Designing a minibinder against a Chitinibacter GyrI-like protein

A phenylalanine projects from a helix of the target, a GyrI-like domain-containing protein from Chitinibacter, and meets nonpolar side chains of a 76-residue minibinder. All structures and outcomes here are computed predictions, not experimental measurements.

Target sequence: MGHVRLVDFPGALLHGIDLITTRREGRCFRDIPRAWQRAIDNGSLIGLPHRVSSPLPLFGVVHDVSCVAEQFHYLLGAEVSAQAPAPPAGYRALQLPAGRYAVWQTEPPTEAGELTSAIMAGWEGLTAWLPSQQLQRAAGPDFEFYDARFDTAGTLELWLPVEPQLS

Starting binder sequence: SKRLNFPGFGRMLYAEAMDIKALPPEEQRAAALEYAEAVKEFVNEAFGVKPGDPEYLTEADVARIVRLMMPVIERR

The two are predicted to dock like this:
């Protein structure tokens, strides 16, 4: 697919708001939008010290997935200096690992309701693409990456850690 | 509803669609519908949203959620 590139990522230290949620009964569909809306309304990510850039990029990170009750952590955050001190109260630090990632740029939406469709198509495209490259998903977080292109074109990147498929 | 377009929504709906894909094919559409209805009920109740509110999820939104999931579920 013309949307996928491979990136050797040096890693990034994020500070952000971390929540524990689940897909059971659709709970994450309340928790995640609520967390984003609160952060936007109260400026808690814009006000985060030691950010390497502002007001973008922002990260939406799925991490520490558990098979127990389909729980996972979701962090909404921003990159901070590698030398940043411990995050302020109410924030958590998360190291995105260095390594190889498959990165998908979503299609520009043609209507306001098209963001979710583009994201789902992106994860499907990434998943289907990996075997053609002798790659598989590696351990570690996957994430949505929102930079200035989101403001200008309504697009974002999907980042998936990858490793060689074993034979 | 605009609630269907928040960050993270697509990622989580994708994960659910992949779980449903593992079910017997004859059960998949019913499971998708049941999950979409559960999302509608939970979101409306949890956010205190009332019918007529522009962010209230309707049966049209349920149908849209199913339409988002089914291509992923049905891919060979």
């Amino acid at each position: 697919m013309g949307h996928v590139r491979l990136v050797d990522f040096p890693g990034a230290l994020l500070h952000g708001i971390d929540l524990i949620t689940t897909r059971r009964e659709g709970r994450c569909f309340r928790d995640i939008p609520r967390a984003w809306q609160r952060a936007i309304d109260n400026g808690s990510l814009i006000g985060l010290p030691h950010r390497v850039s502002s007001p973008l990029p922002l990260f939406g990170v799925v991490h520490d997935v558990s098979c127990v009750a389909e729980q996972f952590h979701y962090l909404l955050g921003a990159e901070v200096s590698a030398q940043a001190p411990a995050p302020p109260a109410g924030y958590r630090a998360l190291q995105l690992p260095a390594g190889r990632y498959a990165v998908w740029q979503t299609e520009p939406p043609t209507e306001a309701g098209e963001l979710t469709s583009a994201i789902m198509a992106g994860w499907e495209g990434l998943t289907a693409w990996l075997p053609s490259q002798q790659l598989q998903r590696a351990a570690g977080p996957d994430f949505e990456f929102y930079d200035a292109r989101f403001d200008t074109a309504g697009t974002l990147e999907l980042w998936l850690p990858v490793e060689p498929q074993l034979s | 509803s605009k609630r269907l377009n928040f960050p993270g929504f697509g990622r989580m709906l994708y994960a659910e669609a992949m779980d449903i894909k593992a079910l017997p094919p004859e059960e998949q559409r019913a499971a998708a519908l049941e999950y979409a209805e559960a999302v509608k009920e939970f979101v409306n109740e949890a956010f205190g949203v009332k019918p007529g509110d522009p962010e209230y999820l309707t049966e049209a939104d349920v149908a849209r959620i199913v339409r988002l999931m089914m291509p992923v579920i049905e891919r060979r």

Each mutant carries one substitution in the binder and is compared with the working design, the best sequence up to that point.

1. Problem: Before R11I goes on the order sheet, is it predicted to help or hurt binding? Solution: Predicted binding suffers badly. In the binder's first helix, R11 lies against target W123 and forms a salt bridge with target D142, despite the nearby positive charge of target R137. Isoleucine touches target V62 and W123 but cannot pair with D142, which probably explains the loss.

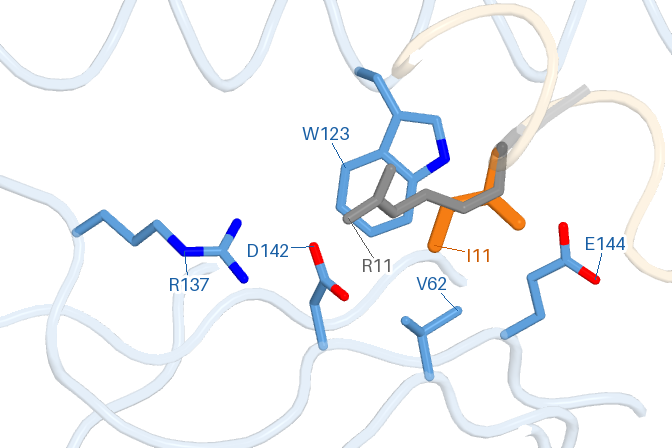
R11I with target V62, W123, R137, D142 and E144, showing the old side chain in gray, the new one in orange and target residues in blue. Only one of the repeated predictions is pictured each time, with dashes for its possible hydrogen bonds; only those that persist from model to model count as bonds in the text.

2. Problem: Would R75N make a stronger or a weaker candidate? Solution: Neither; it is predicted to be equivalent. R75, in the loop at the binder's end, forms a salt bridge with target E124. Asparagine offers a hydrogen bond instead, so the charge appears dispensable.

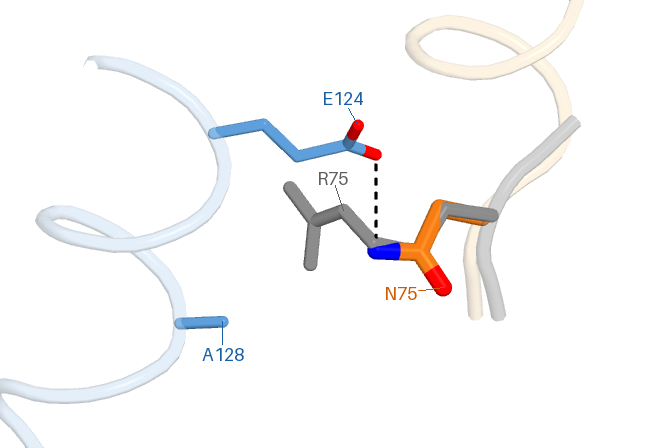
R75N with target E124 and A128.

3. Problem: Is E16R expected to bind more tightly or more loosely than the working design? Solution: Far more loosely, by prediction. E16, in the binder's first helix, pairs with target R23 while sitting near the like-charged target E70. Arginine reverses this, pairing with E70 and bringing positive charge close to R23. Other contacts also go, including the hydrogen bond from binder N5 to the backbone of target L115. R23 seems the more valuable partner.

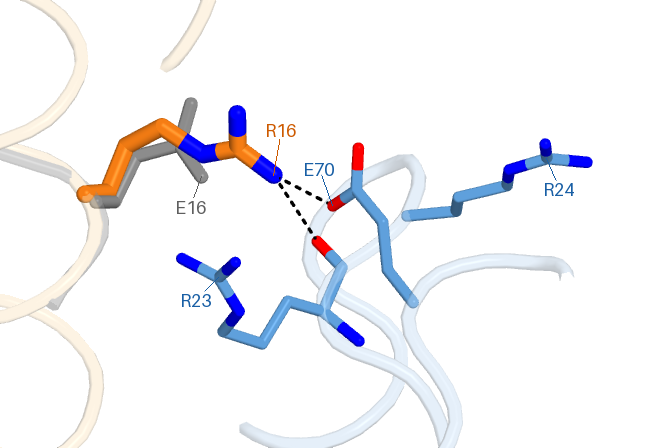
E16R with target R23, R24 and E70.

4. Problem: Before ordering F47W, should we expect binding to change? Solution: No, the prediction is essentially neutral. F47, in the binder's second helix, rests against target R30 and R34. Tryptophan keeps both and reaches target P33, with no evident benefit from the extra surface.

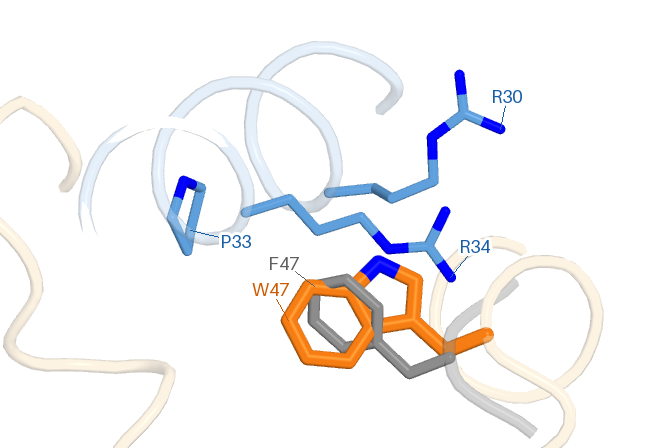
F47W with target R30, P33 and R34.

5. Problem: Is G10F a stronger or a weaker candidate for binding? Solution: Much weaker, the prediction suggests. G10, in the binder's first helix, only grazes target T116, I119 and M120. The mutant cannot be placed reliably, so its contacts are unknown. Glycine has no side chain, and a plausible inference is that a ring has no room here.

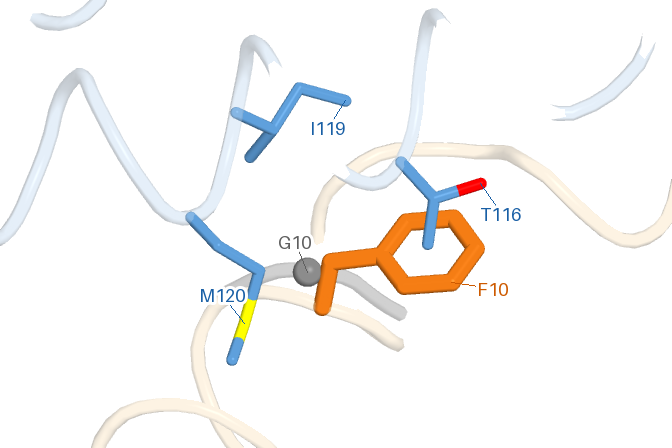
G10F with target T116, I119 and M120.

6. Problem: Does R75Q tighten or loosen predicted binding? Solution: Neither; it is modelled to bind about as well. Glutamine stays against target E124 without the salt bridge that arginine makes, again suggesting that this charge pair adds little.

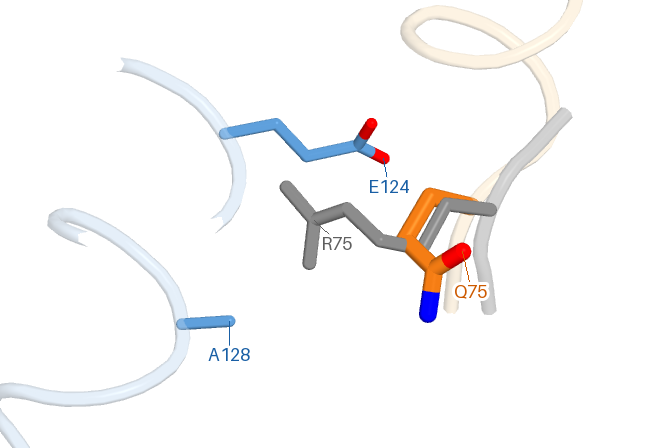
R75Q with target E124 and A128.

7. Problem: Before E16I is ordered, what should we expect of its binding? Solution: Predicted binding suffers. Isoleucine touches target R23 but gives up the salt bridge, and contacts elsewhere shift. The penalty is smaller than for E16R, perhaps because isoleucine removes the attraction to R23 without adding repulsion.

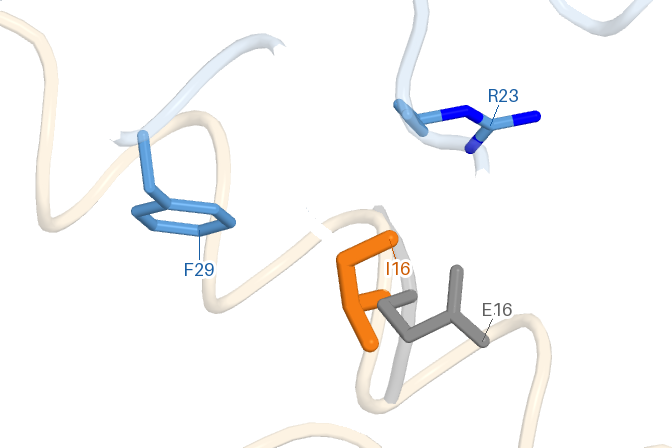
E16I with target R23 and F29.

8. Problem: Would the F6W mutant be a stronger or a weaker candidate? Solution: Neither; its computed binding is about the same. F6, in the loop before the binder's first helix, touches target P33. Tryptophan extends to target W36, Q37 and I40 as well, showing that a wider footprint need not improve a design.

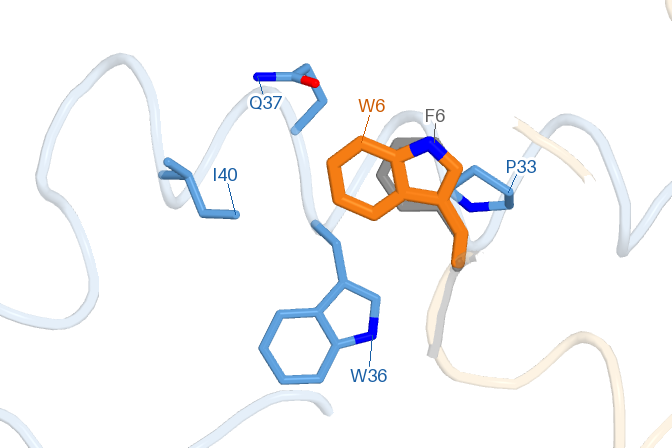
F6W with target P33, W36, Q37 and I40.

9. Problem: Is D19L modelled to hold the target more tightly or more loosely? Solution: Much more loosely, according to the prediction. D19, in the binder's first helix, forms a salt bridge with target R23 and lies near the negative target E70. Leucine hardly reaches either, so it may be losing an attraction and supplying nothing in return.

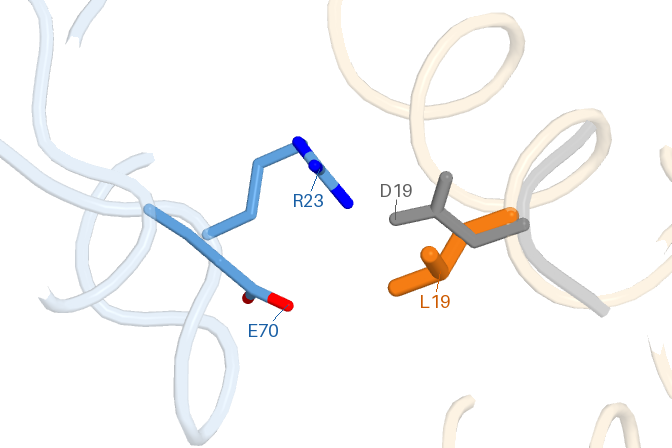
D19L with target R23 and E70.

10. Problem: Before D19Y goes on the order sheet, is it predicted to help or hurt binding? Solution: It helps predicted binding, and D19Y joins the working design. Tyrosine also gives up the salt bridge and only brushes target R23 and E70, so the lost bridge alone cannot explain D19L. Elsewhere, binder F42 gains contact with target G26 and F29, and binder E45 with target R30, while some other contacts disappear. The second helix may settle differently, but the contacts at position 19 do not explain the gain.

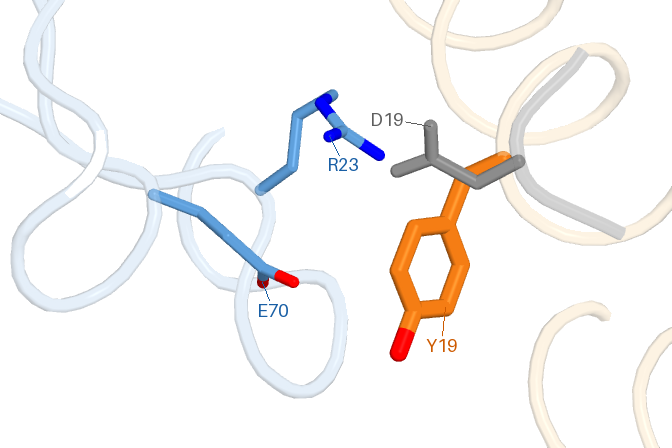
D19Y with target R23 and E70.

11. Problem: Would R11L make a stronger or a weaker candidate? Solution: A far weaker one, by prediction. Leucine preserves the arginine's contacts with target V62 and W123 but loses the salt bridge to target D142. Together with R11I, this suggests that nonpolar contact cannot replace that charge pair.

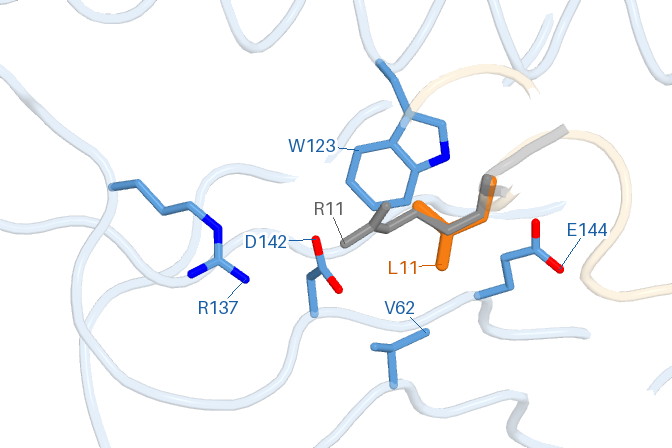
R11L with target V62, W123, R137, D142 and E144.

12. Problem: Is F42A expected to bind more tightly or more loosely than the working design? Solution: More tightly, the prediction says, and F42A is carried forward with D19Y. F42, in the binder's second helix, lies across target G26, R27, F29 and R30. Alanine keeps only F29 and R30, while binder A38 now meets target E25 and binder Y19 meets target R23, which binder A15 leaves. Removing the ring may let the helix sit more comfortably against the target.

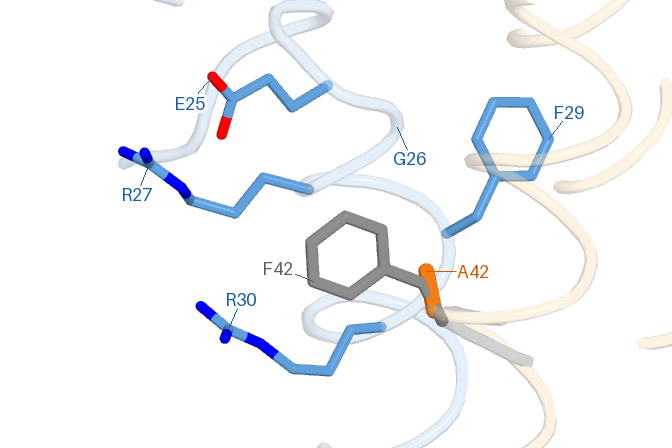
F42A with target E25, G26, R27, F29 and R30.

13. Problem: Before ordering E45L, should we expect binding to change? Solution: No, it is computed to be essentially neutral. E45, in the binder's second helix, forms a salt bridge with target R30. Leucine loses it, and its backbone makes a hydrogen bond with target R34. The bridge between binder R64 and target E114 also goes, so neither pair seems essential.

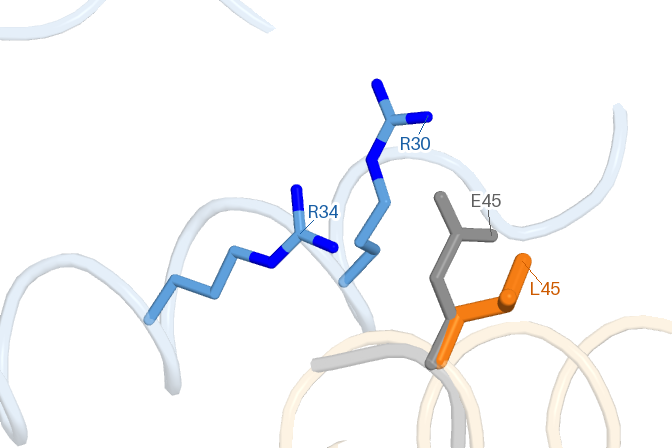
E45L with target R30 and R34.

14. Problem: With D19Y and F42A in place, is R75Q a stronger or a weaker candidate? Solution: Neither; predicted binding is equivalent. Glutamine again trades the salt bridge with target E124 for simple contact. Binder F6 gains target F29 and binder R64 loses its bridge to target E114, with no clear net effect.

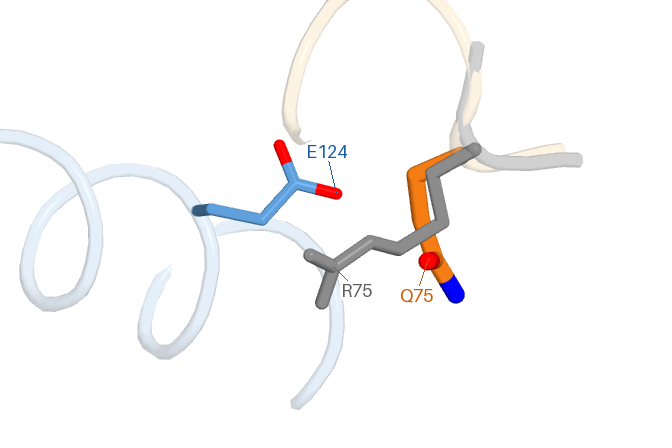
R75Q with target E124.

15. Problem: Does A42N tighten or loosen modelled binding? Solution: Neither; it is predicted to bind about as well. Asparagine keeps alanine's contacts with target F29 and R30 and adds hydrogen bonds to the backbone of target E25 and G26. These may only repay the cost of taking a polar group out of water. Alanine stays, and the position appears to suit side chains smaller than phenylalanine.

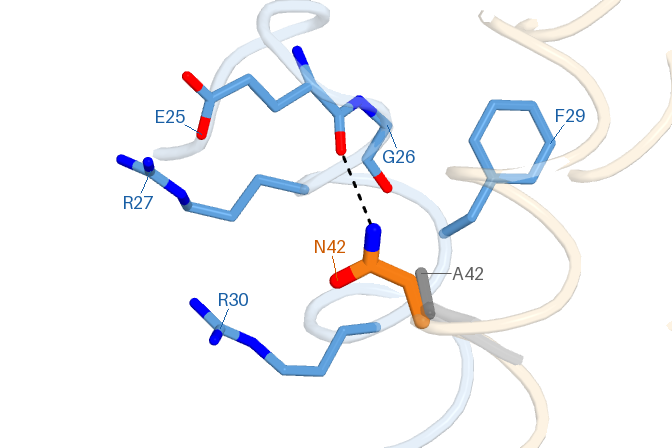
A42N with target E25, G26, R27, F29 and R30.

16. Problem: Before Y19E is ordered, what should we expect of its binding? Solution: Essentially no change is predicted. Glutamate loses the tyrosine's contact with target R23 and sits near the like-charged target E70, while binder A15 regains R23. Tyrosine stays, but with F42A present its ring seems unnecessary, and a negative charge here is tolerated.

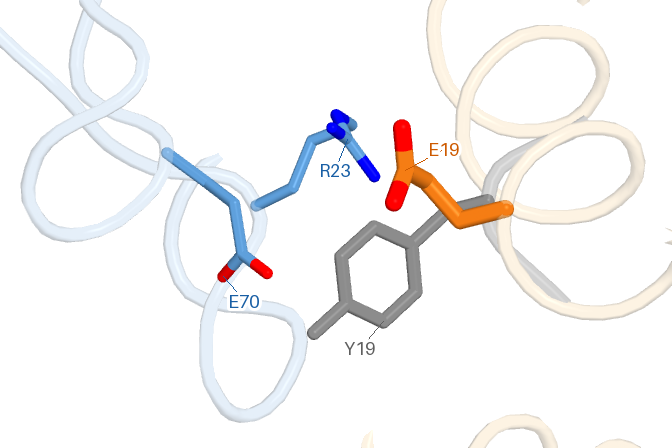
Y19E with target R23 and E70.

17. Problem: Would P71A make a stronger or a weaker candidate? Solution: Neither; it is modelled as equivalent. P71, in the binder's third helix, only skims target E124, and alanine makes no lasting target contact. Binder L68 and V72 gain contact with target M120, while binder N5 loses a hydrogen bond to the backbone of target T116. These changes may offset one another.

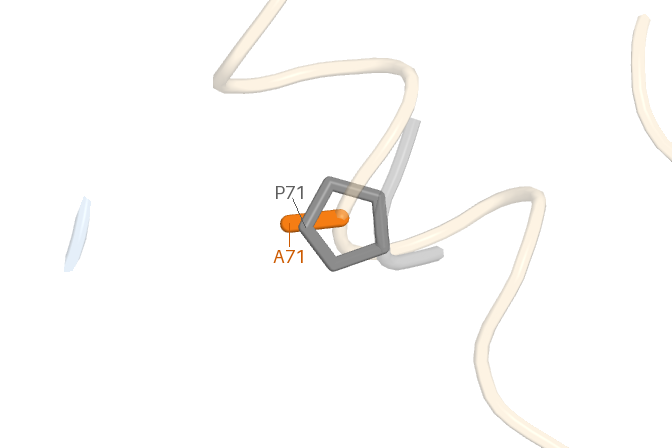
P71A, with no target residue near enough to be drawn.

The best design overall carries D19Y and F42A. It is predicted to bind far better than the starting binder, and its interface is modelled with confidence.

Final binder sequence: SKRLNFPGFGRMLYAEAMYIKALPPEEQRAAALEYAEAVKEAVNEAFGVKPGDPEYLTEADVARIVRLMMPVIERR

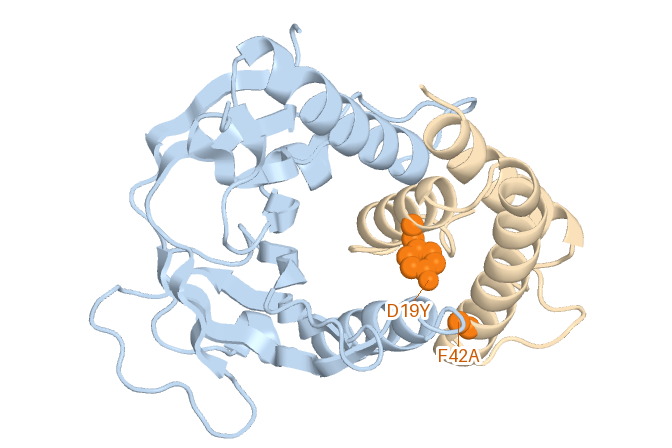
The whole final complex, with the target in pale blue, the binder in pale orange and the side chains introduced by D19Y and F42A as orange spheres.

What does this target want from a binder? The predictions favor a first helix with matched charges: arginine at binder position 11 for target D142, and glutamate at position 16 for target R23. They also favor keeping glycine at position 10, and a small side chain, alanine or asparagine, at position 42 against target F29 and R30. Position 19 follows no simple rule. Tyrosine improves on aspartate, leucine does far worse, and glutamate matches tyrosine once F42A is present.

In the modelled interface, binder F9, M12, L13, Y35 and V39 surround target F29, binder Y14 lies against target M120 and W123, and binder L4, N5 and G8 supply hydrogen bonds. No mutant tests these positions, so their importance is inferred from structure alone.

The predictions argue against isoleucine or leucine at binder position 11, a positive or nonpolar side chain at 16, and a bulky ring at 10 or 42. They show no clear benefit from larger rings at 6 and 47, and they tolerate the substitutions tried at 45, 71 and 75. Overall, they favor preserving the charge pairs at 11 and 16 and keeping positions 10 and 42 small.